Mutating a minibinder against a PRD domain-containing protein

The surface that the binder covers has two parts: the target's N-terminal loop, which exposes backbone groups and a tryptophan, and a neighbouring helical face that mixes small nonpolar residues with charged ones. The target is a PRD domain-containing protein from Micromonosporaceae, possibly a single domain of it, and the binder is a helical protein of 93 residues.

Target sequence: MLKRSWYLPDTDWISQLPGAPKLDKDGQAVIARLAEMLSHRFPGDPALTVAATHVVLLAADYLGDTTSHHTRCHDLTEVARLICGLNLVQAHLTQTIQRIAMNTDARAYPGTVEVPAELLRAVTDSLSTAGVNSELLAAHLKEAHLLLRRREQ

Starting binder: ETLDEKYDRLTLKALDQADDAETVKEMKAVIKKAFKKAKKLKKQYPNGDAAKLSDEKIELLKLRIKARISMATDDEEIIKELKAVVDEAAADD

Computed backbone of the complex, before any changes:
């Protein structure tokens, strides 16, 4: 049985990771509040888009720091867990990039009506190339995770 | 429609079909069909720069389908099997 590669079901990612440390009550509340805030899908809100981007940047900054400066806190099982999560994040970013490329090409965003055709094509081509590279990056993260999983089995 | 655009359309169709494949048998069929079409298109434009473009597009198709395979299952033996099918299907005859 094969999973659809870019169909990411609405599931609790953390519950799929065996032996994951539990977030304390304050941490659980932050995640729940963020999930509630971002569940407001209609009408679309540019302020929520910016906020979501900021949350990604904050999380990425923390991950970069802790993987460099707190290596003693993270054994190989925890690194494998992180790589599994990074694979899922990368899959979502791949979809996002490819959706932006398609919608830009179709001039679906209001500001694109005024963009000269040559510039629009150049932007679209760059985004499409980024989407392709993102697919390959996601696959490499998956392979790294499977290699670490092999060591545990 | 340019050769570049013909390959892009072929590639997107193949990737959509790979994304929808639910069994190893279905994925094998998608792979074989995709590279049969890609090689047929290469034969229609055999000259110099067009052949080079075709080779680049086929190589990229290989990489993108292999990425889908890696994402489609955690079963390493299935991944190995399907990647071998990609290599076989993409190879010149």
């Amino acid at each position: 049985m094969l999973k659809r590669s870019w169909y990411l079901p609405d599931t609790d990612w953390i519950s799929q990771l065996p032996g994951a440390p539990k977030l304390d009550k304050d941490g659980q509340a932050v995640i729940a509040r963020l999930a509630e805030m971002l569940s407001h899908r209609f009408p679309g809100d540019p302020a929520l888009t910016v906020a979501a981007t900021h949350v990604v940047l904050l999380a990425a900054d923390y991950l970069g720091d802790t993987t460099s400066h707190h290596t003693r806190c993270h054994d190989l099982t925890e690194v494998a867990r992180l790589i599994c999560g990074l694979n899922l994040v990368q899959a979502h970013l791949t979809q996002t990039i490819q959706r932006i490329a398609m919608n830009t090409d179709a001039r679906a965003y209001p500001g694109t009506v005024e963009v000269p055709a040559e510039l629009l094509r150049a932007v679209t081509d760059s985004l499409s190339t980024a989407g392709v590279n993102s697919e390959l990056l996601a696959a490499h993260l998956k392979e790294a995770h499977l290699l670490l999983r092999r060591r545990e089995q | 429609e340019t050769l570049d655009e013909k390959y892009d359309r072929l590639t997107l169709k193949a990737l959509d079909q790979a994304d929808d494949a639910e069994t190893v048998k279905e994925m094998k069929a998608v792979i074989k069909k995709a590279f049969k079409k890609a090689k047929k298109l290469k034969k229609q434009y055999p000259n110099g720069d067009a052949a080079k473009l075709s080779d680049e597009k086929i190589e990229l198709l290989k990489l993108r389908i292999k990425a889908r395979i890696s994402m489609a299952t955690d079963d390493e033996e299935i991944i190995k099997e399907l990647k071998a099918v990609v290599d076989e299907a993409a190879a010149d005859d």

All structures and binding outcomes here are computed, and none is measured. Each variant is built from, and compared with, the best design so far, called the reference. Mutations are always in the binder.

1. The likely effect of D16→A/M71→R is that binding gets much weaker. In the reference, D16 in helix 1 has no steady partner, whereas M71 in helix 3 nestles among target W6, N87, A138 and K142. The variant yields no reliable model of the complex. A positive charge pushed in beside K142 is a plausible cause, though the two mutations are not separated.

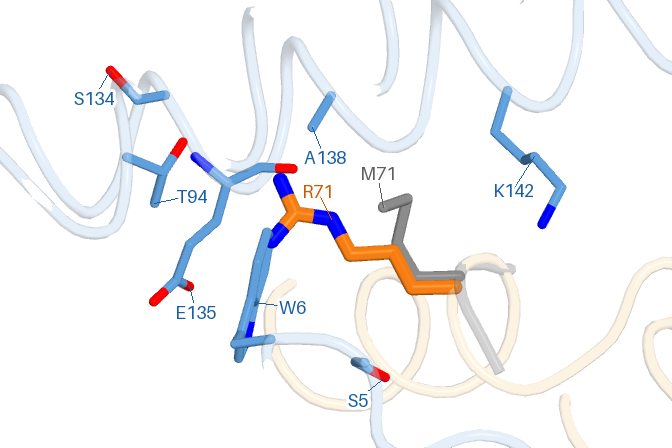
M71→R, overlaid on the earlier design's pose near target W6, A138 and K142, with the old side chain gray, the new one orange and target residues blue. Each close-up shows one of several predicted models, with close polar atoms joined by dashes; the text counts only contacts that most of the models share.

2. Relative to the reference, L63→W seems to strongly disfavor complex formation. L63, in helix 3, only grazes target L136, and with tryptophan no dependable pose emerges. So slight a contact explains little, but the large ring may crowd the interface or the binder's own helices.

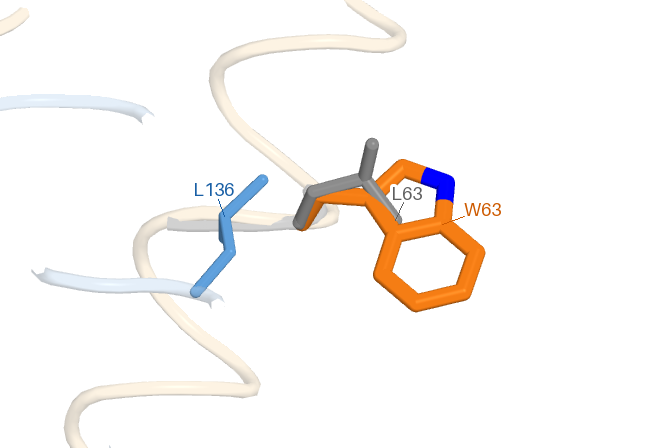
L63→W beside target L136, overlaid on the earlier design's pose.

3. The M71→I variant is set against the reference, and its predicted binding is far inferior. It has no trustworthy placement on the target. Isoleucine is hydrophobic too, but shorter and branched near the backbone, which suggests that the recess between target W6 and A138 needs methionine's slender, flexible shape.

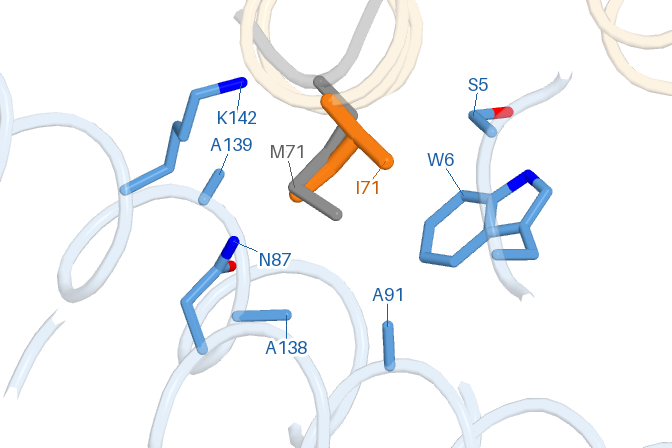
M71→I among target W6, N87, A138 and K142.

4. With A67→P/A72→Y, modelled binding worsens sharply. Both alanines lie in helix 3: A67 brushes target E135, L136 and A139, while A72 rests against target L2 and pairs its backbone with K3. The variant's position cannot be modelled with confidence. Proline may distort the helix, tyrosine may be too bulky, or both.

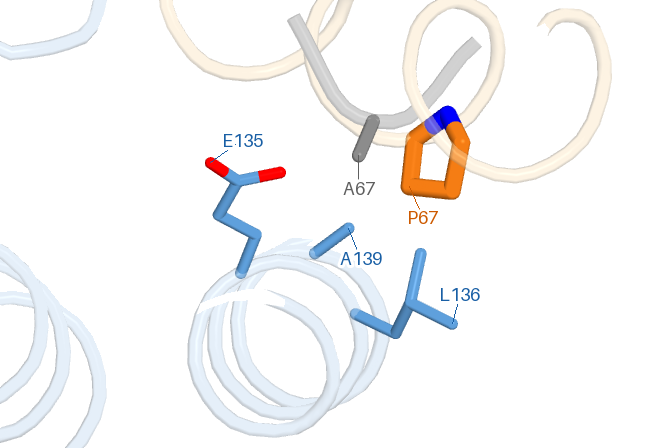
A67→P near target E135, L136 and A139, overlaid on the earlier design's pose.

5. As far as predicted binding goes, R64→K/R68→A is highly detrimental. Both helix 3 arginines form salt bridges with target E135. R64 also touches target V132, while R68 lies against W6 and makes a backbone hydrogen bond to S5. No convincing complex is found after the change. Lysine keeps its charge and alanine sheds nearly the whole side chain, but neither can be blamed alone.

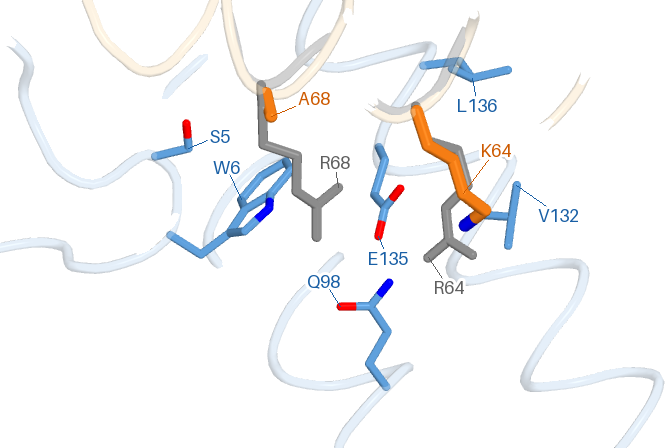
R64→K/R68→A near target W6, V132 and E135, overlaid on the earlier design's pose.

6. The expected effect of A72→S/E76→P is that binding gets neither stronger nor weaker, so the reference stays. S72 keeps alanine's contacts with target L2 and K3. In helix 4, proline gives up E76's contact with target L146 and its salt bridge to R150, which it now merely skims. Binder D74 still touches target R149 but loses its backbone hydrogen bond there. The E76 interactions appear dispensable here.

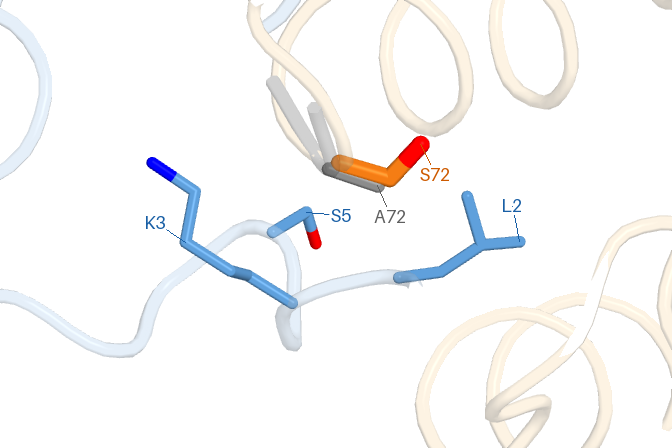
A72→S beside target L2, K3 and S5.

7. Compared with the reference, E22→I/S70→V is predicted to favor complex formation, and both mutations are carried forward. Loop residue 22 keeps its backbone hydrogen bond with target L2. In helix 3, V70 retains the backbone bond to target K142 and trades serine's hydrogen bond to E143 for close contact with A139, K142 and E143. Binder D20 loses its salt bridge to target R4. Valine's fit against the methyl and methylene groups of this patch may explain the gain, although it is not tested alone.

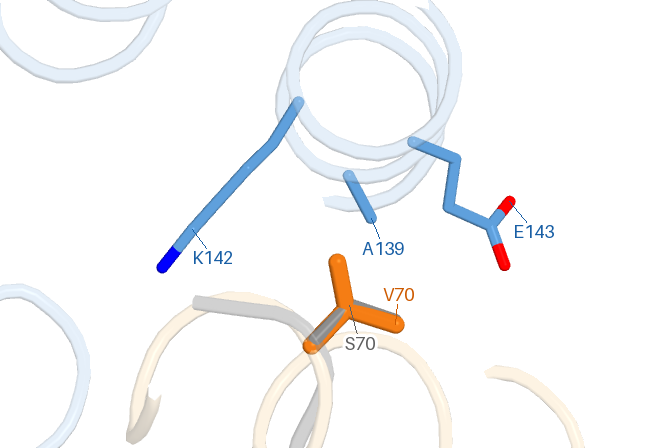
S70→V against target A139, K142 and E143.

8. Set against the new reference, the A67→E variant is computed to bind far less well. Alanine sits lightly against target E135, L136 and A139, and glutamate leaves no credible pose. A longer, acidic side chain probably lacks room here and may be repelled by E135.

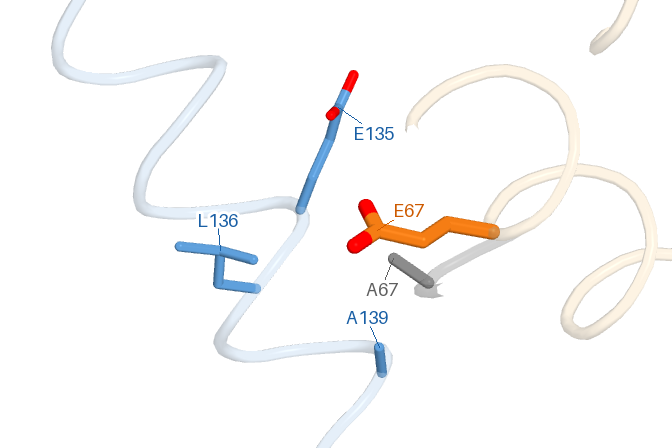
A67→E near target E135, L136 and A139.

9. With A72→S alone, predicted binding holds, and the mutation is not kept. Serine again preserves the contact with target L2 and the backbone pairing with K3, so its hydroxyl seems to be tolerated without adding anything. The salt bridge from binder D20 to target R4 returns, with no clear benefit.

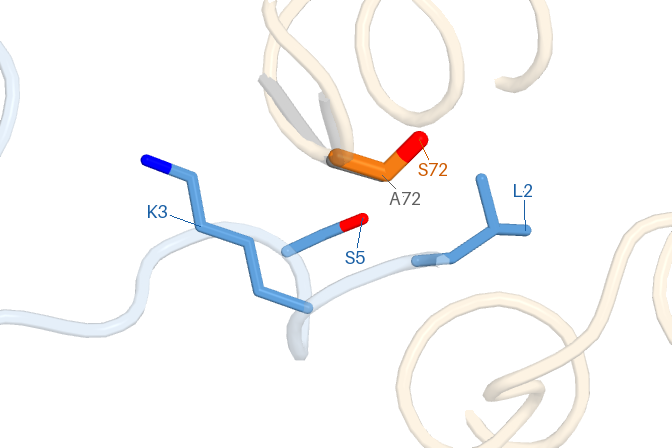
A72→S next to target L2, K3 and S5.

10. In terms of modelled binding, I22→L is neutral, and isoleucine stays. Either residue holds target L2 through a backbone-to-backbone hydrogen bond, which asks little of the side chain. Binder D20 reaches target R4 in this variant too.

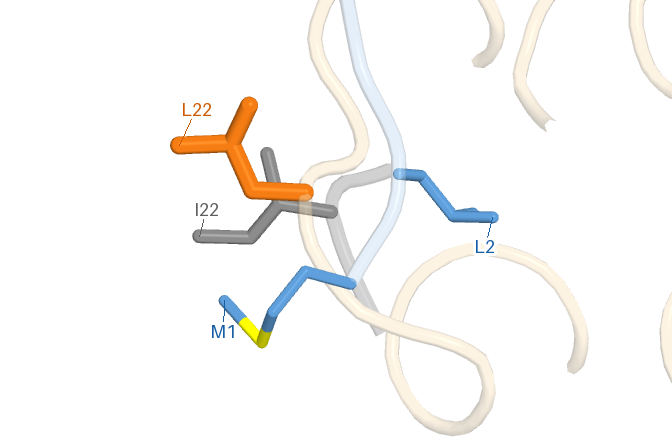
I22→L beside target M1 and L2.

11. The likely effect of R64→Q is that binding gets weaker. Glutamine still touches target V132 but, being uncharged, cannot keep the salt bridge to E135. This single mutation suggests that the charge pair contributes to the interface.

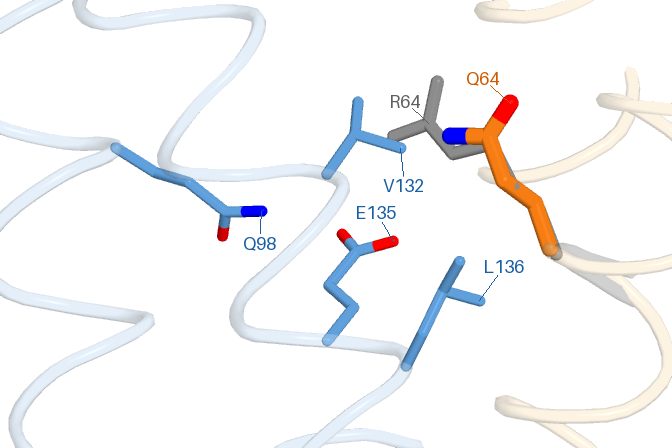
R64→Q near target V132 and E135.

12. Relative to the reference, T23→R/D74→P appears to disfavor the modelled complex heavily. Both sites are in loops. T23 has only a glancing contact with target L2, while D74 forms a salt bridge with target K142 and a backbone hydrogen bond to R149. The variant cannot be placed reliably. Proline removes the charge and restricts the loop, a likely cost, though arginine may share the blame.

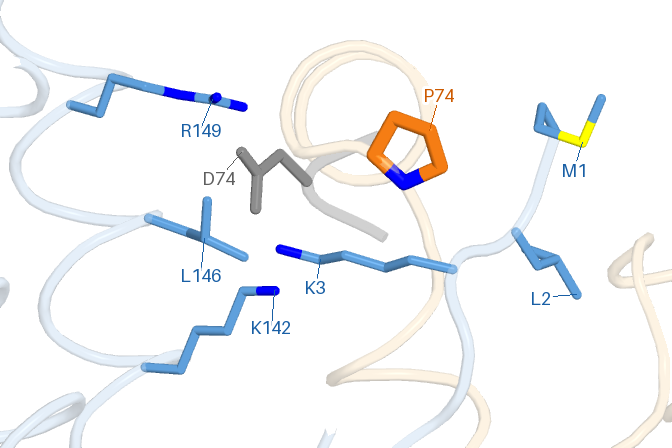
D74→P near target K142, L146 and R149, overlaid on the earlier design's pose.

13. The R68→Y variant is compared with the reference, and its predicted binding is superior, making it the new reference. Arginine touches target W6 and forms a salt bridge with E135. Tyrosine lies against S5, W6 and E135, hydrogen bonds to W6 and E135, and makes a backbone hydrogen bond to S5. Elsewhere, binder D19 gains hydrogen bonds to the backbone of target S5 and W6, and binder D20 regains target R4. A broad ring with a polar tip seems to join the target's loop and helix well enough to outweigh the lost charge pair.

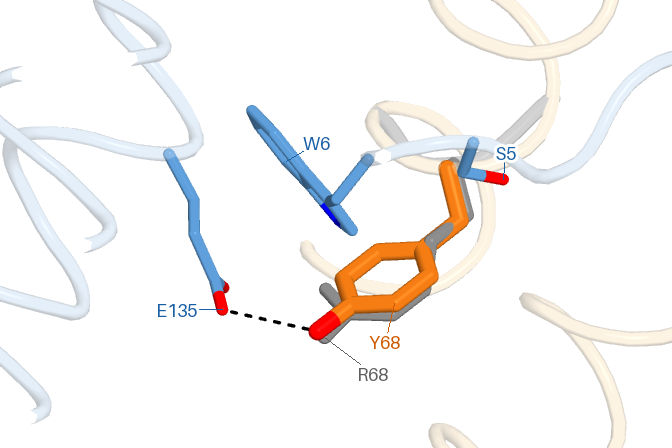
R68→Y among target S5, W6 and E135.

14. With D20→W/I22→Y, computed binding holds steady, and the reference is unchanged. In helix 1, W20 replaces aspartate's salt bridge to target R4 with contact against the same residue. Y22 also meets R4 and keeps the backbone bond to target L2. Aromatic rings can sit well against arginine, but here the exchange appears to be even.

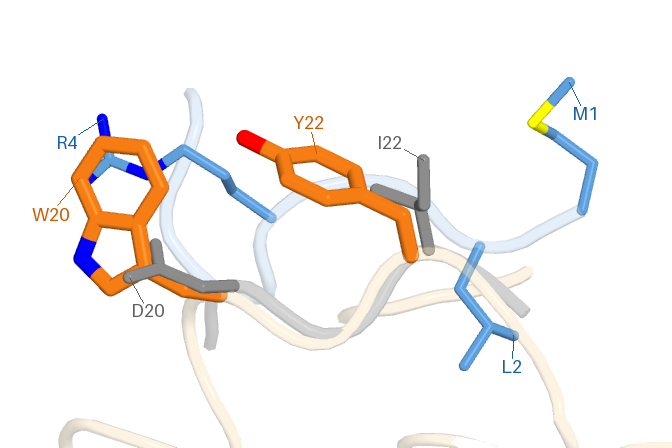
D20→W/I22→Y near target M1, L2 and R4.

15. As far as predicted binding goes, K83→P is very detrimental. K83, in helix 4, forms a salt bridge with target E143, whereas proline has no lasting partner. Binder M71 gains contact with target A139, but binder D19 and D20 lose their bonds to the target's N-terminal loop. Such distant changes suggest that proline disturbs the helix as well as removing a charge.

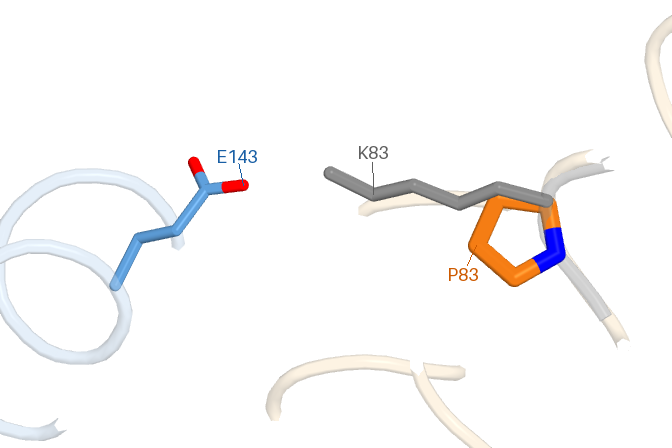
K83→P beside target E143.

16. The expected effect of D74→A is that binding gets much weaker. Aspartate's salt bridge to target K142 and backbone hydrogen bond to R149 give way to faint contact with K142 and L146. The binder shifts on the target, and its D19 and D20 let go of the N-terminal loop. Since this mutation stands alone, D74 appears to help hold the whole pose.

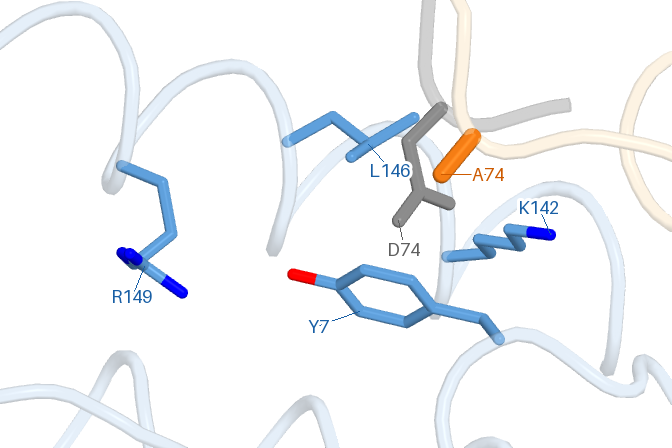
D74→A near target K142, L146 and R149.

The best design is variant 13, which carries E22→I/R68→Y/S70→V. Its interface is modelled with confidence, and it is predicted to bind far better than the starting binder.

Final binder: ETLDEKYDRLTLKALDQADDAITVKEMKAVIKKAFKKAKKLKKQYPNGDAAKLSDEKIELLKLRIKAYIVMATDDEEIIKELKAVVDEAAADD

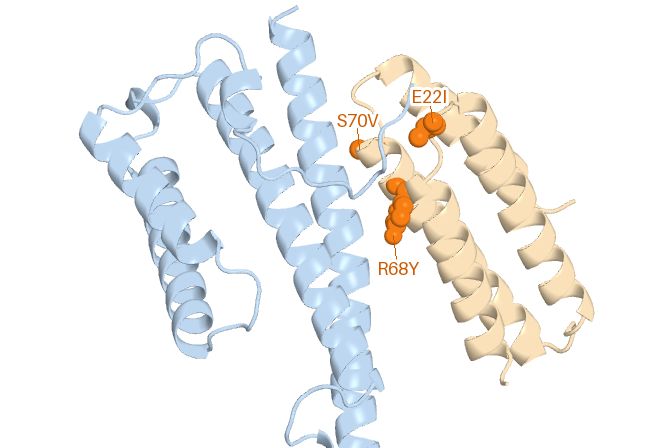
The whole final complex, with the target pale blue, the binder pale orange and the side chains that differ from the start as orange spheres.

Against this target, the predictions favor a binder whose helix 3 fits closely between the N-terminal loop and the helical face. They favor flexible methionine at 71 beside target W6 and A138, tyrosine at 68 linking target W6 to E135, and small alanine at 67. Valine at 70 suits the patch around target A139, though its benefit is seen only together with I22.

Around this centre, the models favor complementary charges: binder R64 with target E135, binder D74 with target K142 and, less certainly, binder K83 with target E143. Binder positions 22 and 72 hold target L2 and K3 through backbone hydrogen bonds and allow some variation, with leucine or tyrosine tolerated at 22 and serine at 72. The salt bridges of binder D20 and E76 seem less important.

The predictions argue against tryptophan at 63, glutamate at 67, isoleucine at 71, proline at 83, and removing the charge at 64 or 74. Arginine at 71 and proline at 67 or 74 are also suspect, although each is tried only alongside another mutation.